Client: What surface of the target does this nanobody cover?

Consultant: A mostly helical face of a putative pterin-4-alpha-carbinolamine dehydratase from Hyphomicrobiales, where hydrophobic side chains lie among charged ones. The structures and binding effects we discuss are all computed, and none is measured.

Client: The target sequence is: MFRGIFRTYGSPGKRVNLKPSPGSIESQFVKETNMSERLSREARSAAVNELSGWSEVAGREAIARTFTFRDFNEAFGFMARVALVAEKSDHHPEWRNVYRTVEVVLATHDAGGVTERDIKLAEAMNAIARQFGVI

The starting nanobody is: QVQLVESGGGLVRTGGSLRLSCAASGSNVNILLAKWYRQAPGLQREWIATIYGDGEVEYASSVEGRFTGSRENEETVYLYLNNLEPEDTAVYYCEVFIANTLEFYWGQGTQVTVSS

Modelled complex:
């Protein structure tokens, strides 16, 4: 078997380090919660209630929000910044963009549902969108 | 390098008030999101408030009306704790999301102790 073939598999980035540098939110939450663990229905509902503009997806264990910006420059700028966050955390959204609209679905496929990683990415998306006035 | 300093905790009597401060230092720091949490001994960490870069604030129902969050500037947010009760005794933590690094940070916490 060619080991080189497995070295070219498309596993981008690395998993979020369970022991990151001091001052990282992940270092604290890893000690108290498993960020990759599937949230219970109650925990997911509570977390979504704290996320402005997000809702649970009907018929699927996932959360979603649609962002509408003033123009394409802002929509793409939002996506570019989110892409950097996603790559740093090795956790990427399911999303599509049409002109000034960005539709987002978040789920953790390996966990079969929603995890704290989805919640943190949603928080980052909301914070970035607010820089463009999208509440 | 971003460093986050929480301050303003201490000992206060029931009915008293405190102002907690969360200040980020570093080159061109801009807090896009700040969240306050608290954790009492033996309990789960509890979300208290979210302060956005535009100055809007969301509160947990347990503290709404008593606690007030505000954004002083790009580097600093506050949490005003009013009408404190012994149940509010906890270590209070600030978590921030910074624009120029696109990362979350938080400090070591500040102790709030409310005596009878």
């Amino acid at each position: 078997m060619f080991r080189g073939i497995f070295r070219t598999y498309g596993s981008p980035g690395k998993r979020v380090n369970l022991k990151p540098s001091p001052g990282s939110i992940e270092s604290q939450f890893v000690k108290e919660t498993n960020m990759s663990e599937r949230l219970s229905r109650e925990a997911r509902s509570a977390a979504v209630n704290e996320l402005s503009g997000w809702s649970e997806v009907a018929g699927r264990e996932a959360i979603a929000r649609t962002f509408t910006f003033r123009d394409f420059n802002e929509a793409f700028g939002f996506m570019a910044r989110v892409a950097l966050v996603a790559e740093k955390s090795d956790h990427h959204p399911e999303w599509r963009n049409v002109y000034r609209t960005v539709e987002v679905v978040l789920a953790t496929h390996d966990a079969g549902g929603v995890t704290e990683r989805d919640i943190k990415l949603a928080e980052a998306m909301n914070a970035i969108a607010r820089q463009f006035g999208v509440i | 390098q971003v460093q986050l300093v929480e301050s303003g905790g201490g000992l206060v009597r029931t009915g008293g008030s405190l102002r907690l401060s969360c200040a980020a230092s570093g080159s061109n720091v801009n807090i896009l999101l700040a969240k306050w949490y608290r954790q009492a001994p033996g309990l789960q960490r509890e979300w208290i408030a979210t302060i956005y870069g535009d100055g809007e604030v969301e509160y947990a129902s347990s503290v709404e009306g008593r606690f007030t969050g505000s954004r002083e500037n790009e580097e600093t947010v506050y949490l005003y704790l009013n009408n404190l009760e012994p149940e509010d005794t906890a270590v209070y933590y600030c978590e921030v999301f910074i624009a120029n690094t696109l990362e979350f940070y938080w400090g070591q916490g500040t102790q709030v102790t409310v005596s009878s």

Numbering runs sequentially along each chain, with no antibody scheme. What happens when the binder takes N30L in CDR1 with E95W and E103Q in CDR3?

Consultant: Computed binding goes down sharply, and no reliable pose emerges. Asn30 has no stable contact to lose, but Glu95 forms a salt bridge with target Lys120, and Glu103 forms one with target Lys88. Removing both charges while adding a bulky tryptophan may be too much, though the mutations cannot be judged separately.

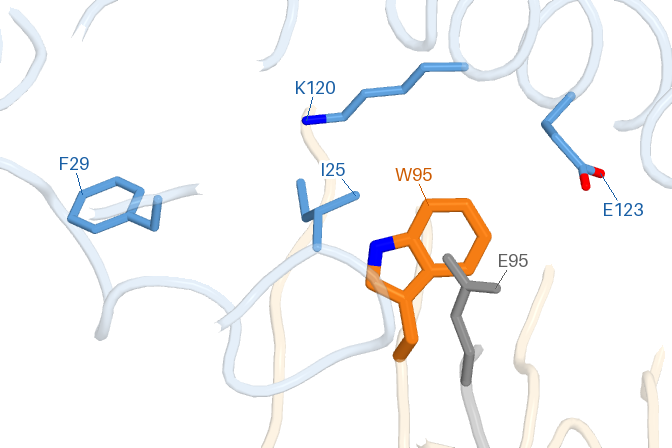
E95W is shown with target Ile25, Phe29, Lys120 and Glu123, with the old side chain gray, the new one orange and the target's residues blue. Here and below, any dashes link polar atoms that lie close in one sampled model; a bond that most other predictions lack is treated as absent in the text.

Client: How about Y52W in CDR2 with F104G in CDR3?

Consultant: That pair is expected to reduce affinity. Tyr52 rests against target Arg130, and tryptophan extends the contact to Asn126 and Ala127. Glycine, however, gives up the packing of Phe104 against target Lys120 and Ala124, and the binder shifts. The missing ring plausibly costs more than the larger one gains.

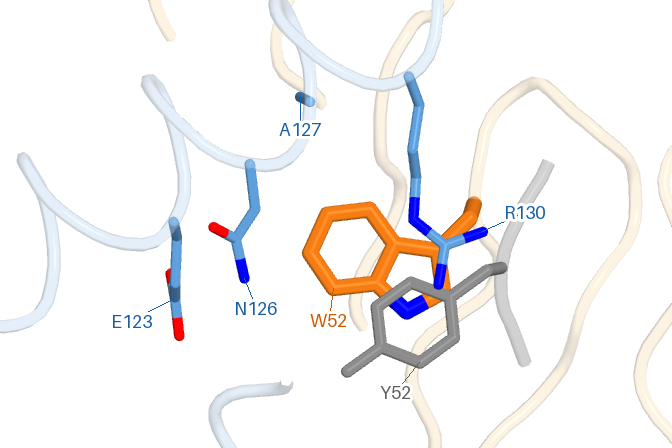
Y52W is shown with target Glu123, Asn126, Ala127 and Arg130.

Client: And V29I and L33M in CDR1, together with E56D in CDR2?

Consultant: Computed binding goes up, so this mutant becomes the baseline. Position 29 stays free of lasting contacts, and Met33 lies against target Glu123 and Ala127 as leucine does. In the adjusted pose, Asp56 forms a salt bridge with target Arg130, which the longer glutamate only grazes. That could explain the gain, but no mutation here is isolated.

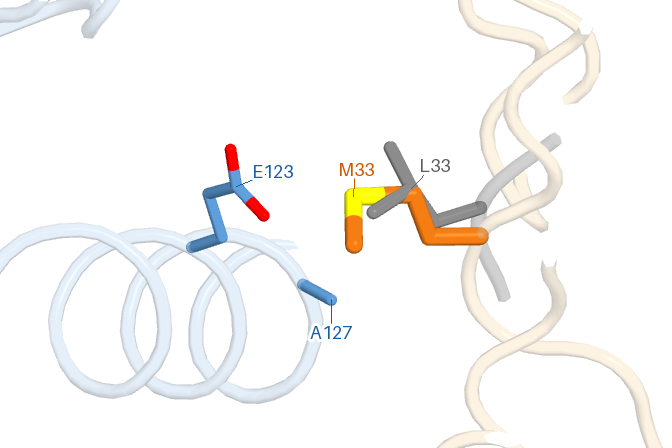
L33M is shown with target Glu123 and Ala127.

Client: What do N30F and F104S do to that baseline?

Consultant: They are expected to reduce affinity. Phe30 settles against target Gln131, which asparagine hardly reaches, but Ser104 loses the contacts with target Lys120 and Ala124. As with glycine, a small residue probably cannot replace a ring lying over alanine and the hydrocarbon stem of lysine.

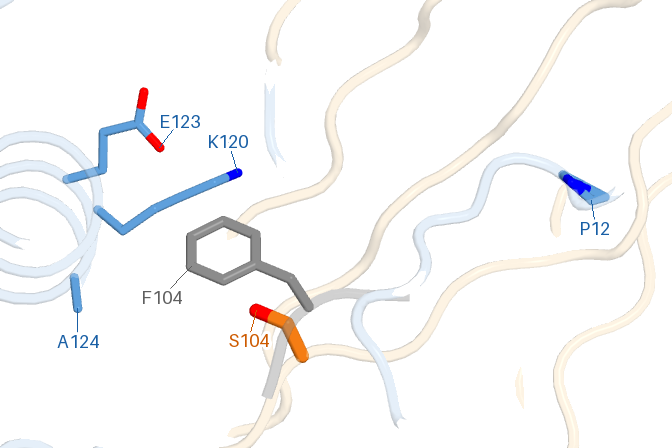
F104S is shown with target Pro12, Lys120, Glu123 and Ala124.

Client: What about D54S in CDR2 with F97W in CDR3?

Consultant: A large drop in affinity is predicted. Ser54 touches target Arg130 but lacks the aspartate's salt bridge. Trp97 covers the same hydrophobic patch as phenylalanine, target Val85, Ala124, Ala127 and Ile128, yet the pose moves and binder Phe104 loses target Ala124. Lost charge, crowding by the larger ring, or both could be responsible.

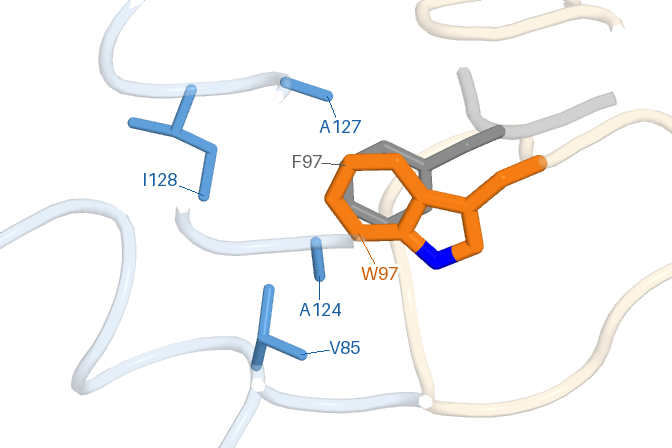
F97W is shown with target Val85, Ala124, Ala127 and Ile128.

Client: Suppose CDR3 takes A99G, L102I and Y105S.

Consultant: Computed binding goes down. Gly99 loses alanine's faint contact with target Gln131. Ile102 keeps target Leu84 and Val85 but lets go of Arg81, while Ser105 brushes target Ile5 and Phe6 where tyrosine has no regular partner. These small differences do not single out a cause.

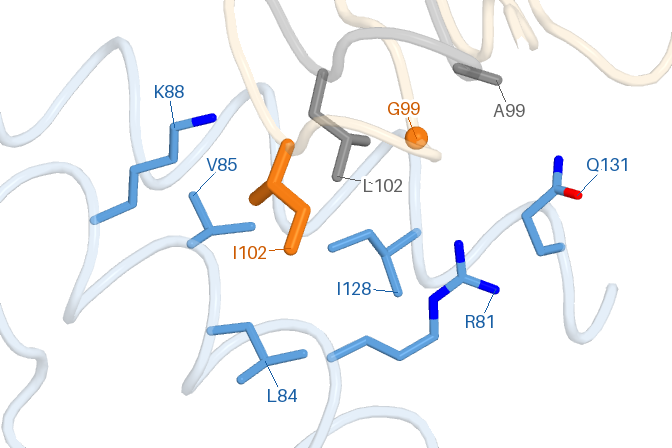
L102I and A99G are shown with target Arg81, Leu84, Val85, Lys88, Ile128 and Gln131.

Client: And two threonines, L32T in CDR1 and L102T in CDR3?

Consultant: Predicted affinity is about the same, and the baseline stands. Thr32 keeps target Gln131 and adds Ala127. Thr102 holds target Leu84 and Val85, trading Arg81 for Lys88. Both sites seem to tolerate a smaller, more polar residue, so the lost Arg81 contact alone is a poor explanation for the previous result.

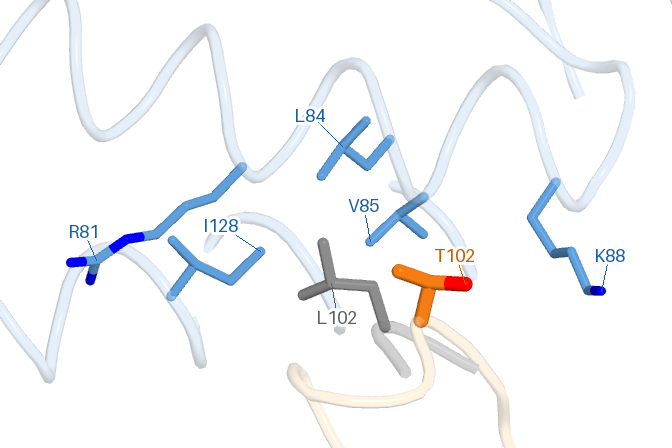
L102T is shown with target Arg81, Leu84, Val85, Lys88 and Ile128.

Client: What does A99D do by itself?

Consultant: It is expected to enhance affinity, and it joins the baseline. Where alanine only skims target Gln131, aspartate hydrogen-bonds to it and makes both a salt bridge and a backbone hydrogen bond with target Arg81. Binder Glu58 also gains a hydrogen bond to target Ser52 as the pose adjusts. The credit belongs to this one mutation, probably because it puts a carboxylate between two suitable partners.

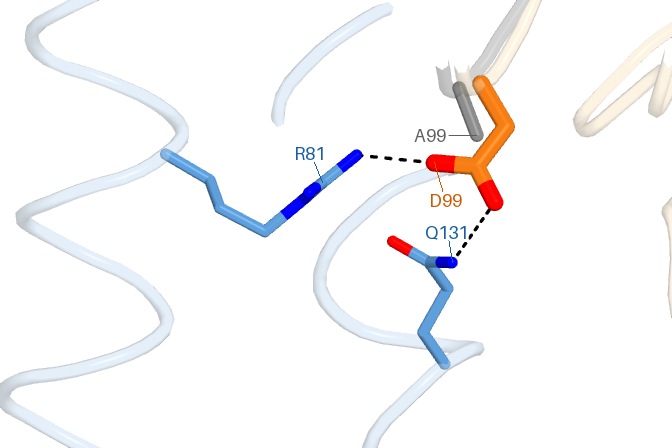
A99D is shown with target Arg81 and Gln131.

Client: How do L32M and Y105F fare?

Consultant: Computed binding goes down. Met32 reaches beyond target Gln131 to Ala127 and Ile128, and binder Phe97 picks up target Val85. Neither ring at position 105 engages the target consistently. The contacts do not explain the loss, and they show that touching more residues need not help.

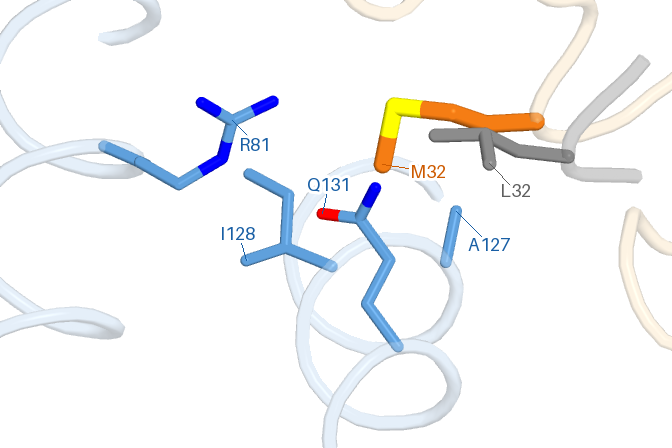
L32M is shown with target Arg81, Ala127, Ile128 and Gln131.

Client: What about F97G, T101Y and Y105G, all in CDR3?

Consultant: These are expected to reduce affinity greatly, with no dependable pose. In the baseline, Phe97 covers target Ala124, Ala127 and Ile128, Thr101 makes a backbone hydrogen bond with target Lys88, and Tyr105 has no stable contact. Removing the ring likely leaves the hydrophobic patch bare, and two glycines may also loosen the loop.

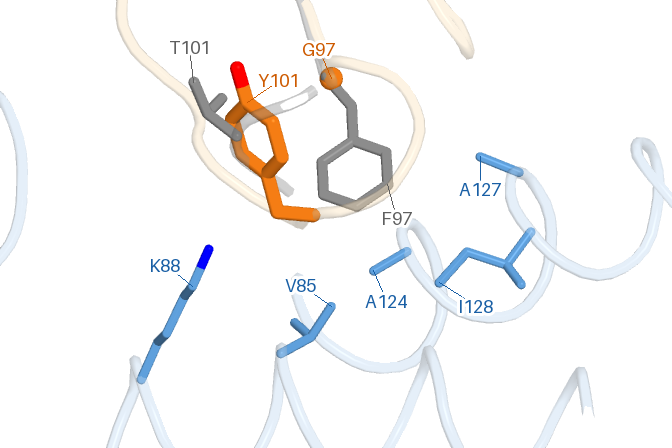
T101Y and F97G are laid onto the baseline pose with target Val85, Lys88, Ala124, Ala127 and Ile128.

Client: And D54E, D56S and Y105R?

Consultant: Predicted affinity falls. Glu54 retains the salt bridge with target Arg130, Ser56 swaps its bridge for a hydrogen bond, and Arg105 finds no lasting partner. The binder shifts, so its Glu58 now pairs with target Arg130 while its Asp99 loses the bond to target Gln131. With acids still around the arginine, geometry may matter more here than charge alone.

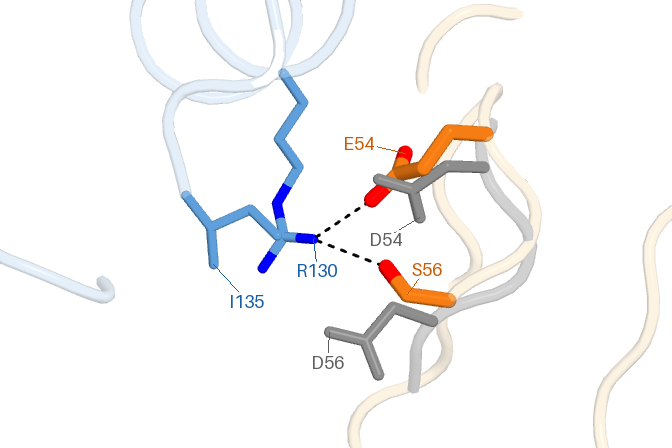
D54E and D56S are shown with target Arg130 and Ile135.

Client: What happens with D54N and F104I?

Consultant: Computed binding goes down steeply. Neutral Asn54 scarcely meets target Arg130, and Ile104 leaves target Lys120 and Ala124 for Phe2. In the altered pose, binder Lys35 nears the like-charged target Lys120, and binder Asp99 loses its backbone bond with target Arg81. A new bridge from binder Glu58 to target Arg130 apparently cannot make up for disturbing both sites.

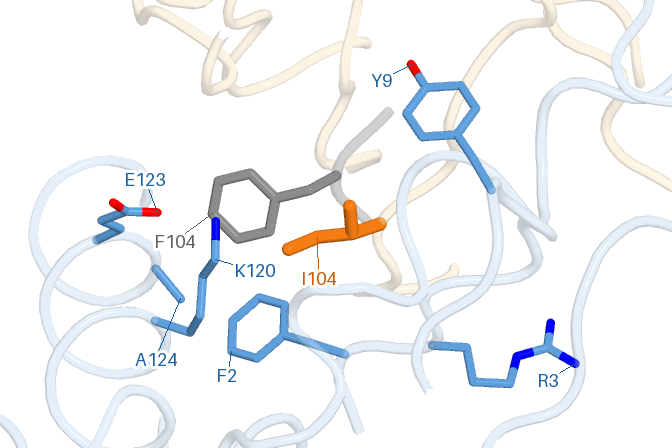
F104I is shown with target Phe2, Arg3, Tyr9, Lys120, Glu123 and Ala124.

Client: How about M33L, V57T in CDR2, and E103D?

Consultant: Computed binding is essentially unchanged, so none is carried forward. Leu33 keeps target Glu123 but loses Ala127, and position 57 makes no persistent contact either way. Glu103 lies against target Arg7 in this baseline, whereas aspartate lies against Lys88. The result suggests that these conservative swaps are tolerated and that methionine is not essential at 33.

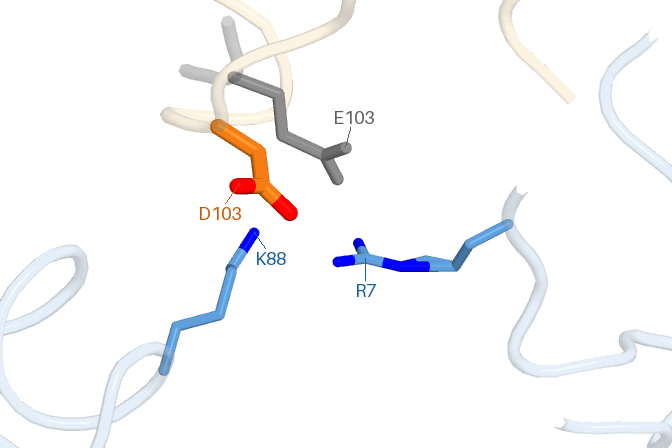
E103D is shown with target Arg7 and Lys88.

Client: And E58L in CDR2 with N100S in CDR3?

Consultant: The pair is expected to enhance affinity, giving a new baseline. Leu58 gives up the hydrogen bond to target Ser52 and only brushes that residue and Glu50. Position 100 has no steady partner before or after. As the pose moves, binder Phe97 gains target Val85 and binder Met33 loses target Ala127. Removing an acid near target Glu50 might ease repulsion, but the contacts leave the reason open.

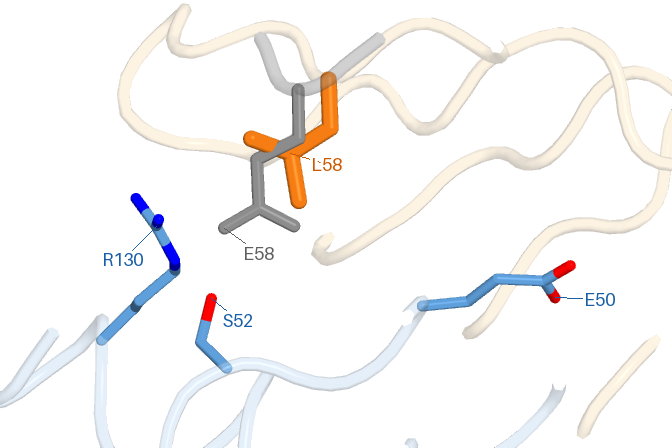
E58L is shown with target Glu50, Ser52 and Arg130.

Client: What does D56H do alone?

Consultant: It makes little difference to predicted affinity, and aspartate stays. Histidine still rests on target Arg130, without the salt bridge. Elsewhere, binder Glu103 gains a bridge to target Lys19, and binder Gln3 meets target Pro22. Either the bridge from position 56 is dispensable or those new contacts offset its loss.

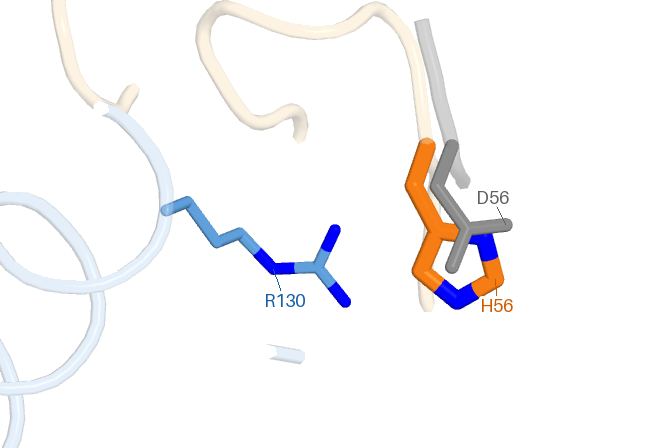
D56H is shown with target Arg130.

Client: What about K35N in CDR1?

Consultant: Computed binding goes down drastically, and the complex has no trustworthy pose. Lys35 lies against target Glu123 and forms a salt bridge with it, while asparagine is shorter and uncharged. Binder Glu95 also sits near that target glutamate, so the lysine may be buffering two acids. This single mutation shows how heavily the predicted interface depends on position 35.

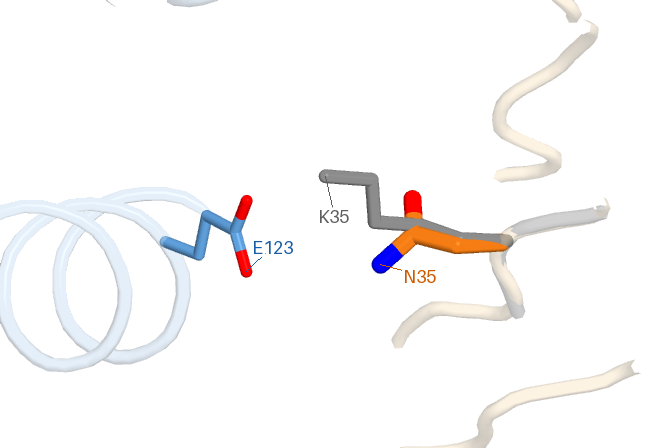
K35N is laid onto the baseline pose with target Glu123.

Client: And K35Y with D54N and D99S?

Consultant: They are expected to reduce affinity severely, again without a credible pose. The mutations remove the charges that pair with target Glu123, Arg130 and Arg81, respectively. Losing the lysine might be enough, given the asparagine result, but the three effects cannot be separated.

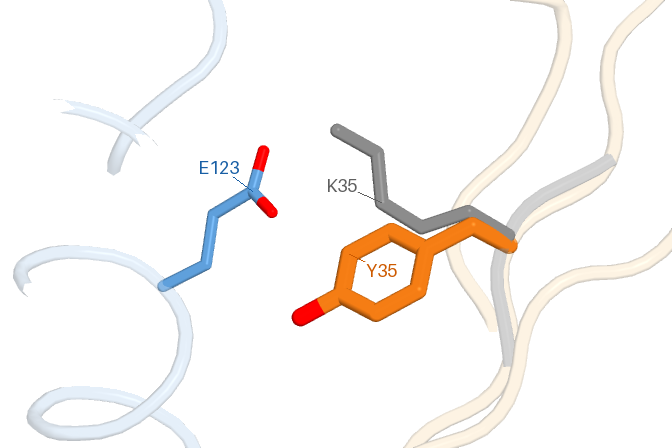
K35Y is laid onto the baseline pose with target Glu123.

Client: What do F97D and L102V do?

Consultant: Computed binding goes down a long way, and no convincing pose is found. Phe97 covers target Val85, Ala124, Ala127 and Ile128, and Leu102 contacts target Arg81, Leu84 and Val85. Since similarly sized threonine is tolerated at 102, the likelier cause is the aspartate, which would put a charge against a hydrophobic patch.

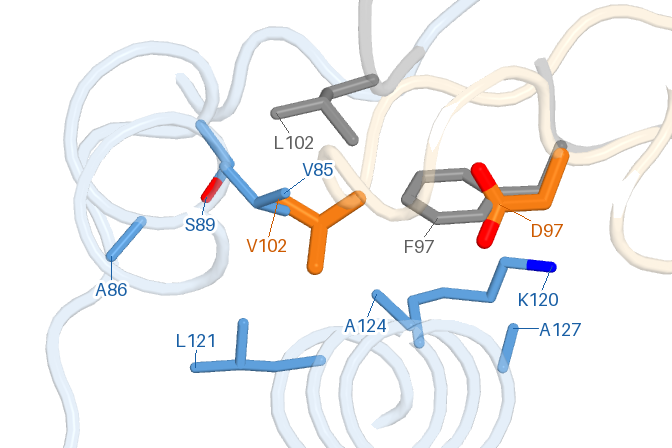
L102V and F97D are laid onto the baseline pose with target Val85, Ala86, Ser89, Lys120, Leu121, Ala124 and Ala127.

Client: Which design comes out best overall?

Consultant: The baseline carrying V29I, L33M, E56D, E58L, A99D and N100S. Its interface is confidently modelled, and its predicted affinity is far above that of the start.

Its sequence is: QVQLVESGGGLVRTGGSLRLSCAASGSNINILMAKWYRQAPGLQREWIATIYGDGDVLYASSVEGRFTGSRENEETVYLYLNNLEPEDTAVYYCEVFIDSTLEFYWGQGTQVTVSS

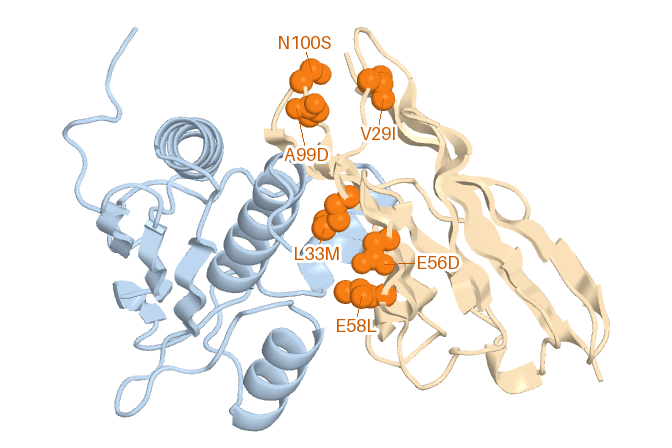
The final complex is shown with the target pale blue, the binder pale orange and the side chains that differ from the start as orange spheres.

Client: So what does this target want from a binder?

Consultant: The predictions favor hydrophobic packing ringed by matched charges. On the binder, Phe97 covers target Val85, Ala124, Ala127 and Ile128, and Phe104 covers target Lys120 and Ala124. Every mutant replacing either ring has lower computed binding, though each carries other mutations too.

Among the charges, single mutations support a long, positive side chain at 35 for target Glu123 and an aspartate at 99 for target Arg81 and Gln131. Less direct evidence favors Asp54 for target Arg130, and acids at 95 and 103 for target Lys120 and Lys88. Binder framework residues Tyr93 and Trp106 add packing around target Phe29, but their contribution is untested.

Positions 32, 33, 56 and 102 accept some substitutions. The predictions argue against neutralizing Lys35 or Asp54, shrinking either phenylalanine, or placing charge on the hydrophobic patch, and they do not reward extra bulk merely for reaching more of the target.